The starting design is a 91-residue minibinder that lays three helices against an SLH domain-containing protein from Paenibacillus.

Target sequence: MTGYPDETFKPGNTVTRAEFSLMLMNALKSTDAGAELIFTDTAWIGDWAKKAVSQAVQAGIIQGYQDGSFRPNAKMTRAEMAAMIANALELSAKDIPATSFSDDKAIPDWAKSSIEALKELGIVKGIGADEFNPSAQTTRAEAVNVLMNMLGLSK

Starting binder: MSDDEFLDLLEKLERFLLFGVDDADDEEFERGRRQLKEFAERNADHPTRLLARLLRRSDRDDRGRGRRRRRRRRRRRRRRRRRRRRRRRRR

In silico complex, binder last:
Amino acid sequence: MTGYPDETFKPGNTVTRAEFSLMLMNALKSTDAGAELIFTDTAWIGDWAKKAVSQAVQAGIIQGYQDGSFRPNAKMTRAEMAAMIANALELSAKDIPATSFSDDKAIPDWAKSSIEALKELGIVKGIGADEFNPSAQTTRAEAVNVLMNMLGLSK
Amino acid sequence: MSDDEFLDLLEKLERFLLFGVDDADDEEFERGRRQLKEFAERNADHPTRLLARLLRRSDRDDRGRGRRRRRRRRRRRRRRRRRRRRRRRRR
């Protein structure tokens, strides 16, 4: 197995950070050359994703974790997905003390402005009972749907 | 649009997103994207409910393993070639 994305669509399966980066940058149709990757785990980023990750870094969409890692195979959380999309859209969110979701206390401070902005744009929605569920792992079906909502902003 | 039709559309769109498509496929991708947008506009809550159900099912599969002794190497996760766990049946 080479580490490239699973070719079989399994809508309830979760998406990795590398897979989402590829999907996002392809949705954006980036033509950037890409930044040099200097993460501590750059060697673990599959070749199929390296260009997309380098483009996302150049665009300021991805900055990595405080320990210098990217974590290409980590499962994407819904909060992380929202932050990456907000960065891709260059949403300069003011810090906000709370979102409008009923589980706001579970939403990390670093994600609140991204999540609320995307909710206002219709890009992300709750999962019932006005909950966002920020730590849930993003499914492949949800990732695709949210990216299509992002592209639908043209009207 | 049925649930199955909605998921089929997402699968088609995912393939475009993962594999990078040529100019001819761009028109088909945009048509699919518009179809999804129109469906969501007419059925604002339906996509949300379906995706939430898939999320709960995935979470349950993660939680449904571990306590029971497996009768065999079911290799659900391992033999599925993913390192993920998604074993269901027992016994």
């Amino acid at each position: 197995m080479t580490g490239y994305p699973d070719e079989t669509f399994k809508p309830g399966n979760t998406v990795t950070r590398a897979e989402f980066s590829l999907m996002l940058m392809n949705a954006l149709k980036s033509t950037d050359a890409g930044a040099e990757l200097i993460f501590t785990d750059t060697a673990w980023i599959g070749d199929w994703a390296k260009k997309a990750v380098s483009q996302a870094v150049q665009a300021g969409i991805i900055q990595g974790y405080q320990d210098g890692s990217f974590r290409p195979n980590a499962k994407m959380t819904r909060a992380e997905m929202a932050a990456m999309i907000a960065n891709a859209l260059e949403l300069s969110a003011k810090d906000i003390p709370a979102t409008s979701f009923s589980d706001d206390k579970a939403i990390p401070d670093w994600a609140k402005s991204s999540i609320e902005a995307l909710k206002e744009l219709g890009i992300v929605k709750g999962i019932g009972a006005d909950e966002f569920n920020p730590s849930a792992q993003t499914t492949r079906a949800e990732a695709v749907n949210v990216l299509m909502n992002m592209l639908g902003l043209s009207k | 649009m049925s649930d199955d039709e909605f998921l089929d559309l997402l699968e088609k769109l995912e393939r475009f997103l993962l594999f990078g498509v040529d100019d001819a496929d761009d028109e088909e991708f945009e048509r699919g994207r518009r179809q999804l947008k129109e469906f969501a506009e007419r059925n604002a809550d339906h996509p949300t409910r379906l995706l939430a159900r898939l999320l709960r099912r995935s979470d349950r599969d993660d939680r449904g393993r571990g306590r029971r002794r497996r009768r065999r190497r079911r290799r659900r996760r391992r033999r599925r070639r993913r390192r993920r766990r998604r074993r269901r049946r027992r016994r």

Binder helix 1 runs across target Phe9, Pro11, Met23 and Val144, with a salt bridge to Arg140. Helix 2 covers target Met148 and Leu151, while helix 3 reaches Ile127 and Ala141. All structures and binding effects here are model predictions, with no experiment behind them. Each variant is compared with the reference, the best design so far. Replacements always refer to the binder.

## Variant 1

The replacements are Leu17Thr, Glu30Val and Leu51Ile. Leu17 rests on target Met23, Ala27 and Met148, Leu51 lies against Ala141, Glu142 and Asn145, and Glu30 has no steady partner. Predicted affinity falls sharply, and the model cannot place the binder reliably. Smaller, polar threonine may underfill the hydrophobic patch, though the other changes could contribute.

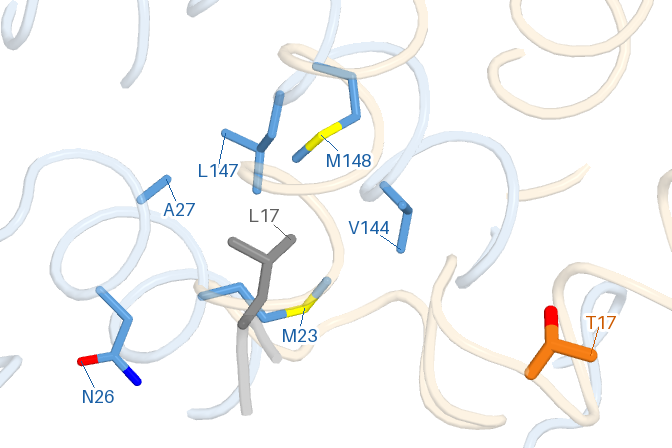
Leu17Thr is overlaid on the reference near target Met23, Ala27 and Met148, with the old side chain gray, the new one orange and target residues blue. Here and below, any dashes link polar atoms that lie close in one sampled model; the text goes by what most predictions agree on, which may be fewer bonds.

## Variant 2

Leu18Ile alters a contact with target Met23, Phe19Met changes an unengaged position, and Ser58Glu replaces a hydrogen-bond partner of target Gly12's backbone. Predicted affinity is about level. The binder shifts: Ile18 meets target Tyr4, Met19 grazes Asn26 and Glu58 finds no partner. Binder Leu17 gains target Val144 while Leu55 loses Ile127 and Ala136, so gains and losses may cancel.

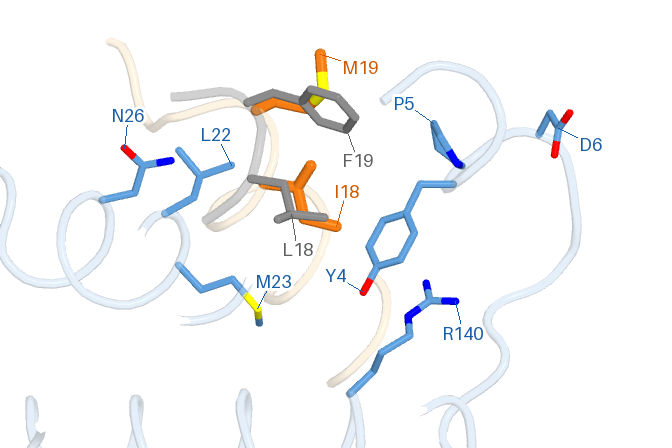
Leu18Ile and Phe19Met are shown with target Tyr4, Met23 and Asn26.

## Variant 3

Glu11Val changes a residue lying on target Phe9, and Arg81Met one with no lasting contact. The pair is computed to be very unfavorable, leaving no trustworthy pose. Valine is short and a poor helix former, which might hurt helix 1.

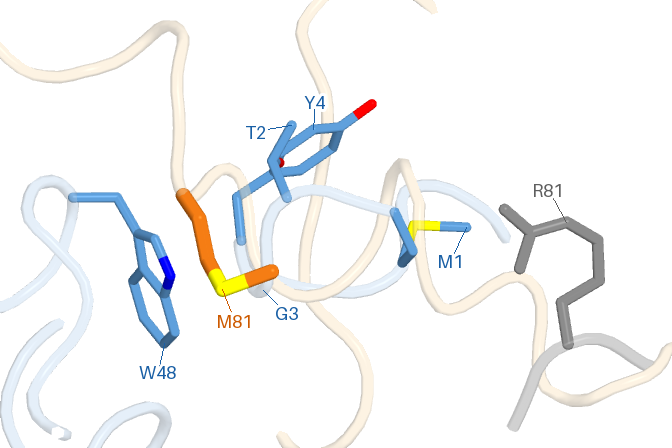
Arg81Met is overlaid on the reference near target Met1, Tyr4 and Trp48.

## Variant 4

This combines Glu14Asp, Glu30Leu and Leu36Ile. Glu14 bridges to target Arg140 and touches Phe9 and Val144, Leu36 meets Met148, and Glu30 is free. The variant is predicted to bind far worse, with its placement uncertain. Aspartate keeps the charge but has less reach, one possible cause.

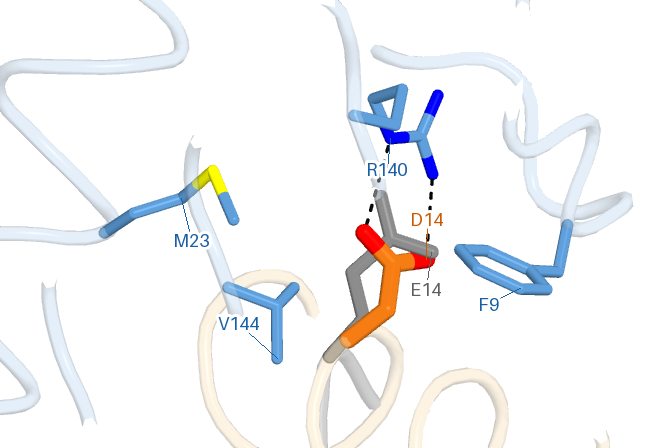
Glu14Asp is shown with target Phe9, Met23, Arg140 and Val144.

## Variant 5

Glu14Lys reverses the charge facing target Arg140, Phe29Ile removes a ring from Met148 and Leu151, and Arg56Tyr alters a glancing contact with Ile127. The result is far inferior by the score, and no convincing complex emerges. Lysine would be expected to repel the arginine, and losing the ring may add to the cost.

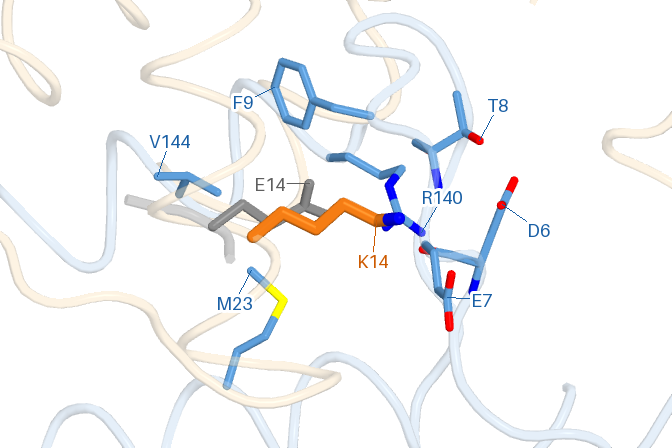
Glu14Lys is overlaid on the reference beside target Phe9, Arg140 and Val144.

## Variant 6

Leu18Glu puts a charge where leucine touches target Met23, and Glu30Gly changes a noncontacting site in helix 2. Predicted affinity drops steeply, without a dependable pose. Either a charge against methionine or a helix loosened by glycine could explain it.

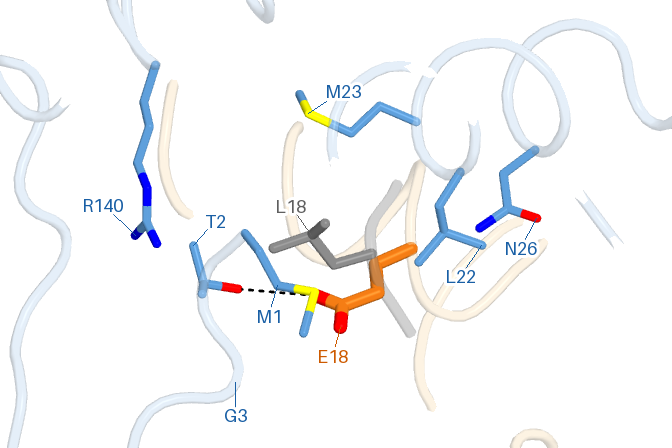
Leu18Glu is shown with target Leu22, Met23 and Asn26.

## Variant 7

Here the replacements are Glu11Met, Arg33His and Pro47His. Glu11 touches target Phe9, Arg33 lies on Met148 and Leu151 and hydrogen-bonds to the latter's backbone, and Pro47 has no steady contact. Predicted affinity rises, and this becomes the reference.

In the shifted pose, Met11 spreads over target Phe9, Pro11, Arg140 and Ala141. His33 keeps the packing but bonds to Met148's backbone instead, and His47 hydrogen-bonds to Asn145. Binder Leu17 gains target Leu147, while binder Asp26 loses its salt bridge to target Lys29. Flexible, nonpolar methionine plausibly suits this patch better than glutamate, but no replacement can be credited individually.

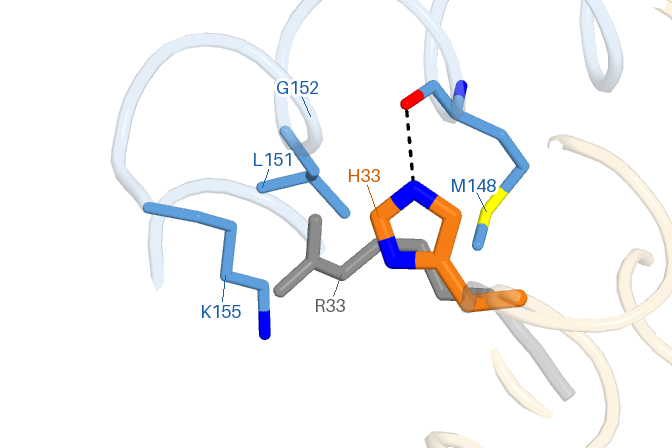
Arg33His is shown with target Met148, Leu151 and Gly152.

## Variant 8

Val21Ile changes a loop residue without a partner, while Leu55Arg replaces a leucine now nestled against target Arg78, Ile127 and Ala136. The combination is computed to be strongly unfavorable, and the pose becomes unreliable. Placing one arginine beside another is a likely problem.

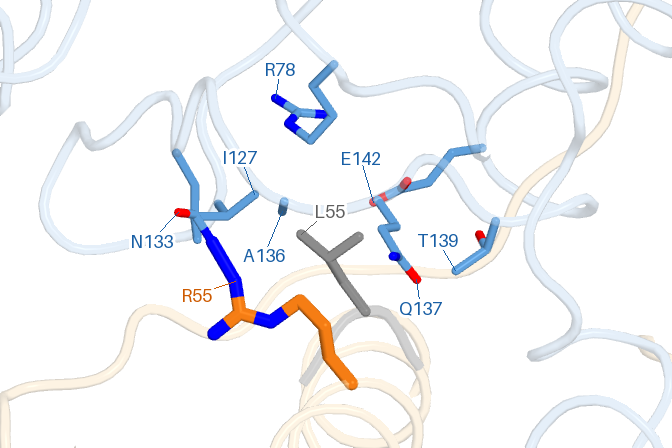
Leu55Arg is shown with target Arg78, Ile127 and Ala136.

## Variant 9

Leu7Tyr enlarges the residue on target Pro11, and Asp61Gly alters a loop position with no steady contact. This design is predicted to bind much worse and has no settled placement. The ring may be too bulky, although the glycine's effect cannot be separated.

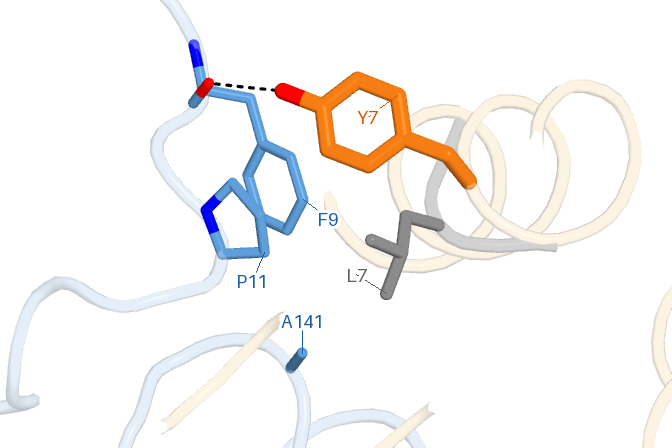
Leu7Tyr is shown with target Phe9, Pro11 and Ala141.

## Variant 10

Leu18Met comes with Arg63Ala and Arg75Ala. Leu18 now touches target Tyr4, Phe9 and Met23, while neither arginine engages the target. By the score, little changes. The binder moves, Met18 meets target Tyr4, Leu22 and Met23, and the alanines stay free. Position 18 appears to tolerate another hydrophobic side chain.

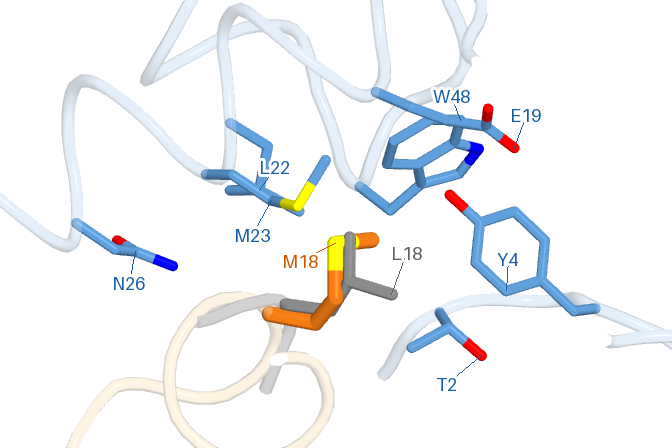
Leu18Met is shown with target Tyr4, Leu22 and Met23.

## Variant 11

Leu13Met and Leu36Ile both change residues resting on target Met148. Predicted affinity rises substantially, making this the reference, with Met11, His33 and His47 retained. Ile36 still meets target Met148, while Met13 only brushes it and Val144.

These contacts do not explain so large a gain; better packing between the binder's helices is one guess. Leu36Ile also appeared in variant 4, which suggests that the loss there came from its companions or the different background.

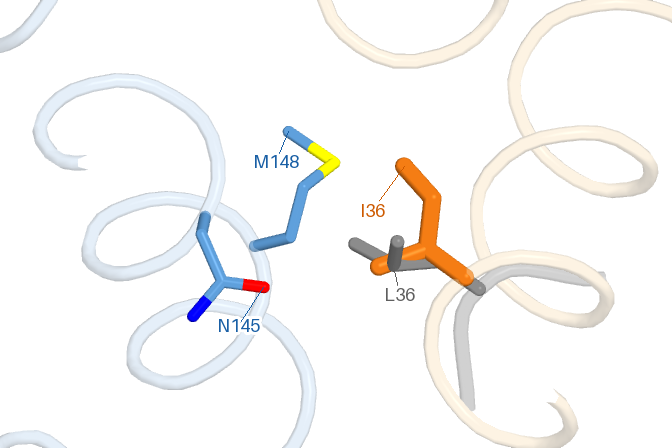
Leu36Ile is shown with target Asn145 and Met148.

## Variant 12

This one carries Glu14Asp, Lys37Met and Leu54Ala. Glu14 lies against target Met23 and Val144 and pairs with Arg140, Lys37 is unengaged, and Leu54 covers Pro11 and Gly12. The set is computed to be highly unfavorable.

Asp14 keeps the salt bridge but loses target Met23, and Ala54 only skims Gly12 and Thr139. Binder Leu17 and Leu18 lose target Met148 and Leu22, respectively. Met37 reaches Met148 and Asn149, and Met13 settles onto Met148, but these gains apparently cannot offset the thinner packing elsewhere.

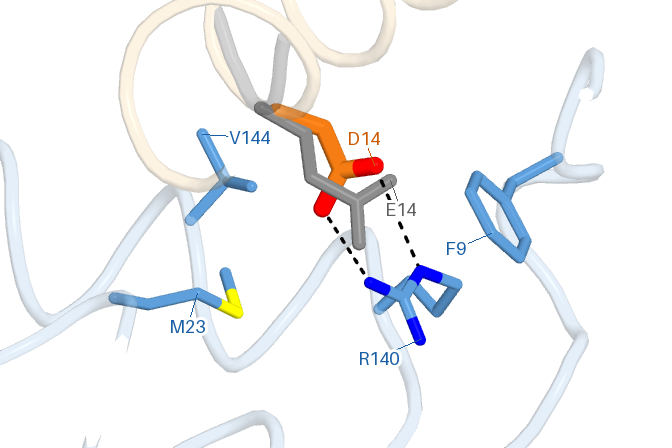
Glu14Asp is shown beside target Met23, Arg140 and Val144.

## Variant 13

Leu18Met is paired with Leu54Ala. Leu18 contacts target Tyr4, Phe9, Leu22 and Met23, and Leu54 sits on Pro11 and Gly12. Predicted affinity falls a long way. In a shifted pose, Met18 trades target Tyr4 and Phe9 for Glu19, and Ala54 makes only faint contact. Since Met18 was tolerated in variant 10, the small alanine is the likelier cause.

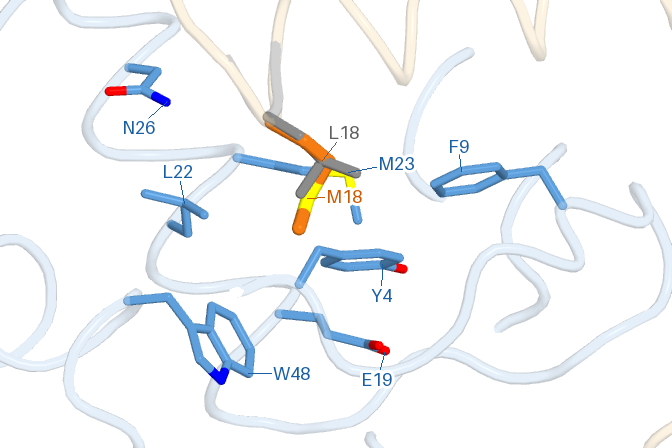
Leu18Met is shown among target Tyr4, Phe9, Glu19, Leu22 and Met23.

## Variant 14

The replacements are Phe19Tyr, Ala44Leu and Thr48Pro. Phe19 grazes target Asn26, Ala44 grazes Lys125, and Thr48 rests on Ile127. The variant is markedly inferior by the score and cannot be placed with confidence. Proline, lacking a backbone NH, may distort helix 3.

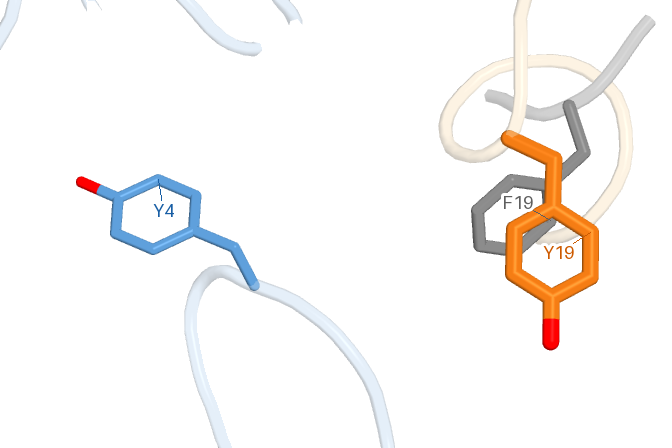
Phe19Tyr is shown with target Tyr4.

## Variant 15

Phe19Leu alters the light contact with target Asn26, and Lys37Met replaces a lysine with no steady partner. Predicted binding is essentially unchanged. Leu19 still brushes target Asn26 and Met37 adds Met148 and Asn149, but binder Leu17 loses Val144. Extra contacts evidently need not bring a net gain.

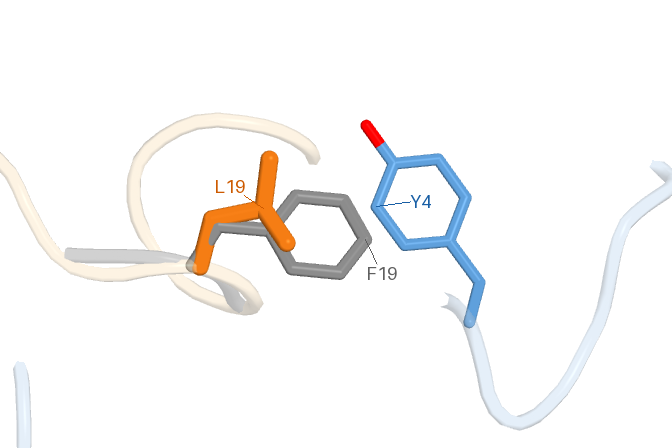
Phe19Leu is shown with target Tyr4.

## Variant 16

Glu14Asp shortens the side chain touching target Met23, Arg140 and Val144, while Arg63Ala changes a free loop residue. The design is predicted to bind far worse, with no reliable pose. Arg63Ala was tolerated in variant 10, so aspartate is the probable cause. Glutamate's extra length and greater helix propensity may both matter.

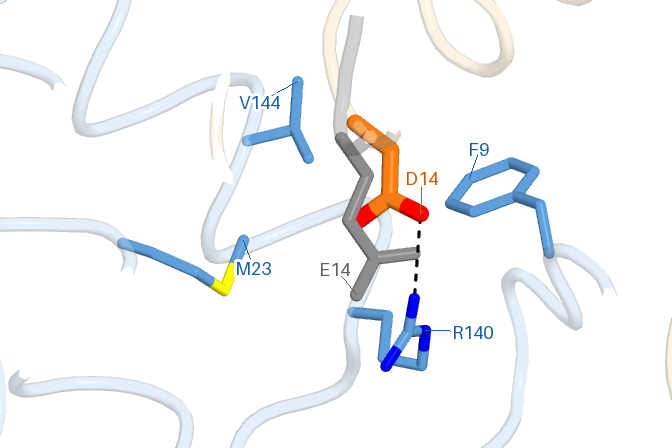
Glu14Asp is shown near target Phe9, Arg140 and Val144.

## Variant 17

Leu55Asp replaces the leucine against target Arg78, Ala136 and Thr139, and Arg75Asn changes an unengaged loop position. Predicted affinity falls heavily. The binder shifts, Asn75 stays free, and Asp55 merely skims target Asn133 and Ala136 without pairing with Arg78. Together with variant 8, this suggests that the site prefers nonpolar bulk to either charge.

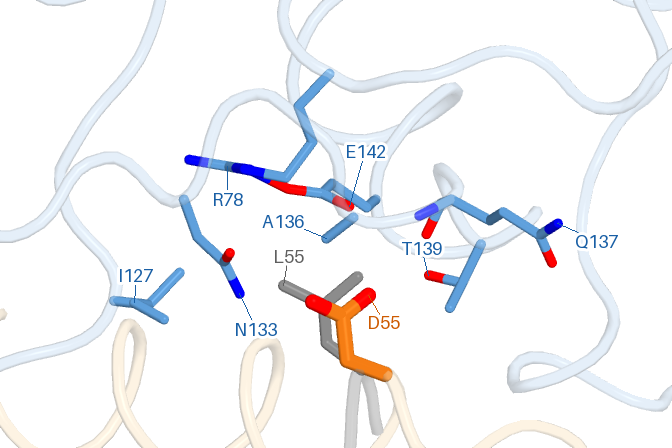
Leu55Asp is shown with target Arg78, Asn133, Ala136 and Thr139.

## The resulting design

The best design is variant 11, carrying Glu11Met, Leu13Met, Arg33His, Leu36Ile and Pro47His. It is predicted to bind far better than the start, with a confidently modelled interface.

Final binder: MSDDEFLDLLMKMERFLLFGVDDADDEEFERGHRQIKEFAERNADHHTRLLARLLRRSDRDDRGRGRRRRRRRRRRRRRRRRRRRRRRRRR

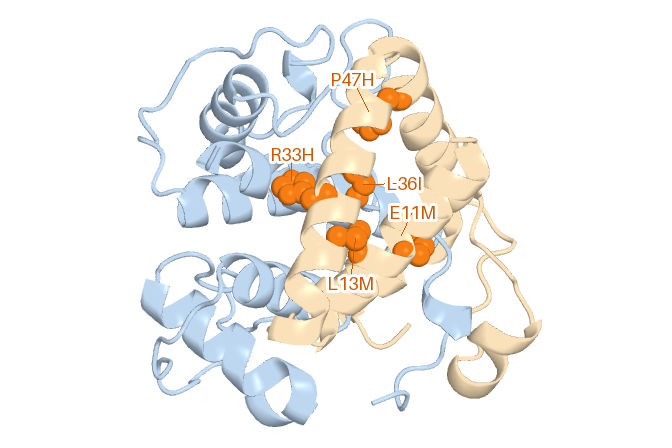
The whole final complex is shown with the target pale blue, the binder pale orange and the side chains changed from the start as orange spheres.

The predictions favor a largely hydrophobic binder face, though every variant mixed replacements, so individual roles remain inferences. On helix 1, they favor leucine at 7 and methionine at 11 over target Pro11 and Phe9, leucines at 10 and 17 along the Val144 helix, and a medium-sized hydrophobic residue at 18 near Met23. Position 14 appears to need glutamate, which both pairs with target Arg140 and packs against its neighbors.

Binder Phe29, His33 and Ile36 cover the target's Met148 region, with Met13 at the edge. On helix 3, His47 hydrogen-bonds to target Asn145, Thr48 and Ala52 meet Ile127, and leucines at 51, 54 and 55 supply nonpolar bulk against Ala141, Pro11 and Ala136, respectively.

The predictions argue most consistently against shortening Glu14 or Leu54 and against charging position 55. More tentatively, they disfavor lysine at 14, tyrosine at 7, valine at 11, threonine at 17, glutamate at 18 and proline at 48.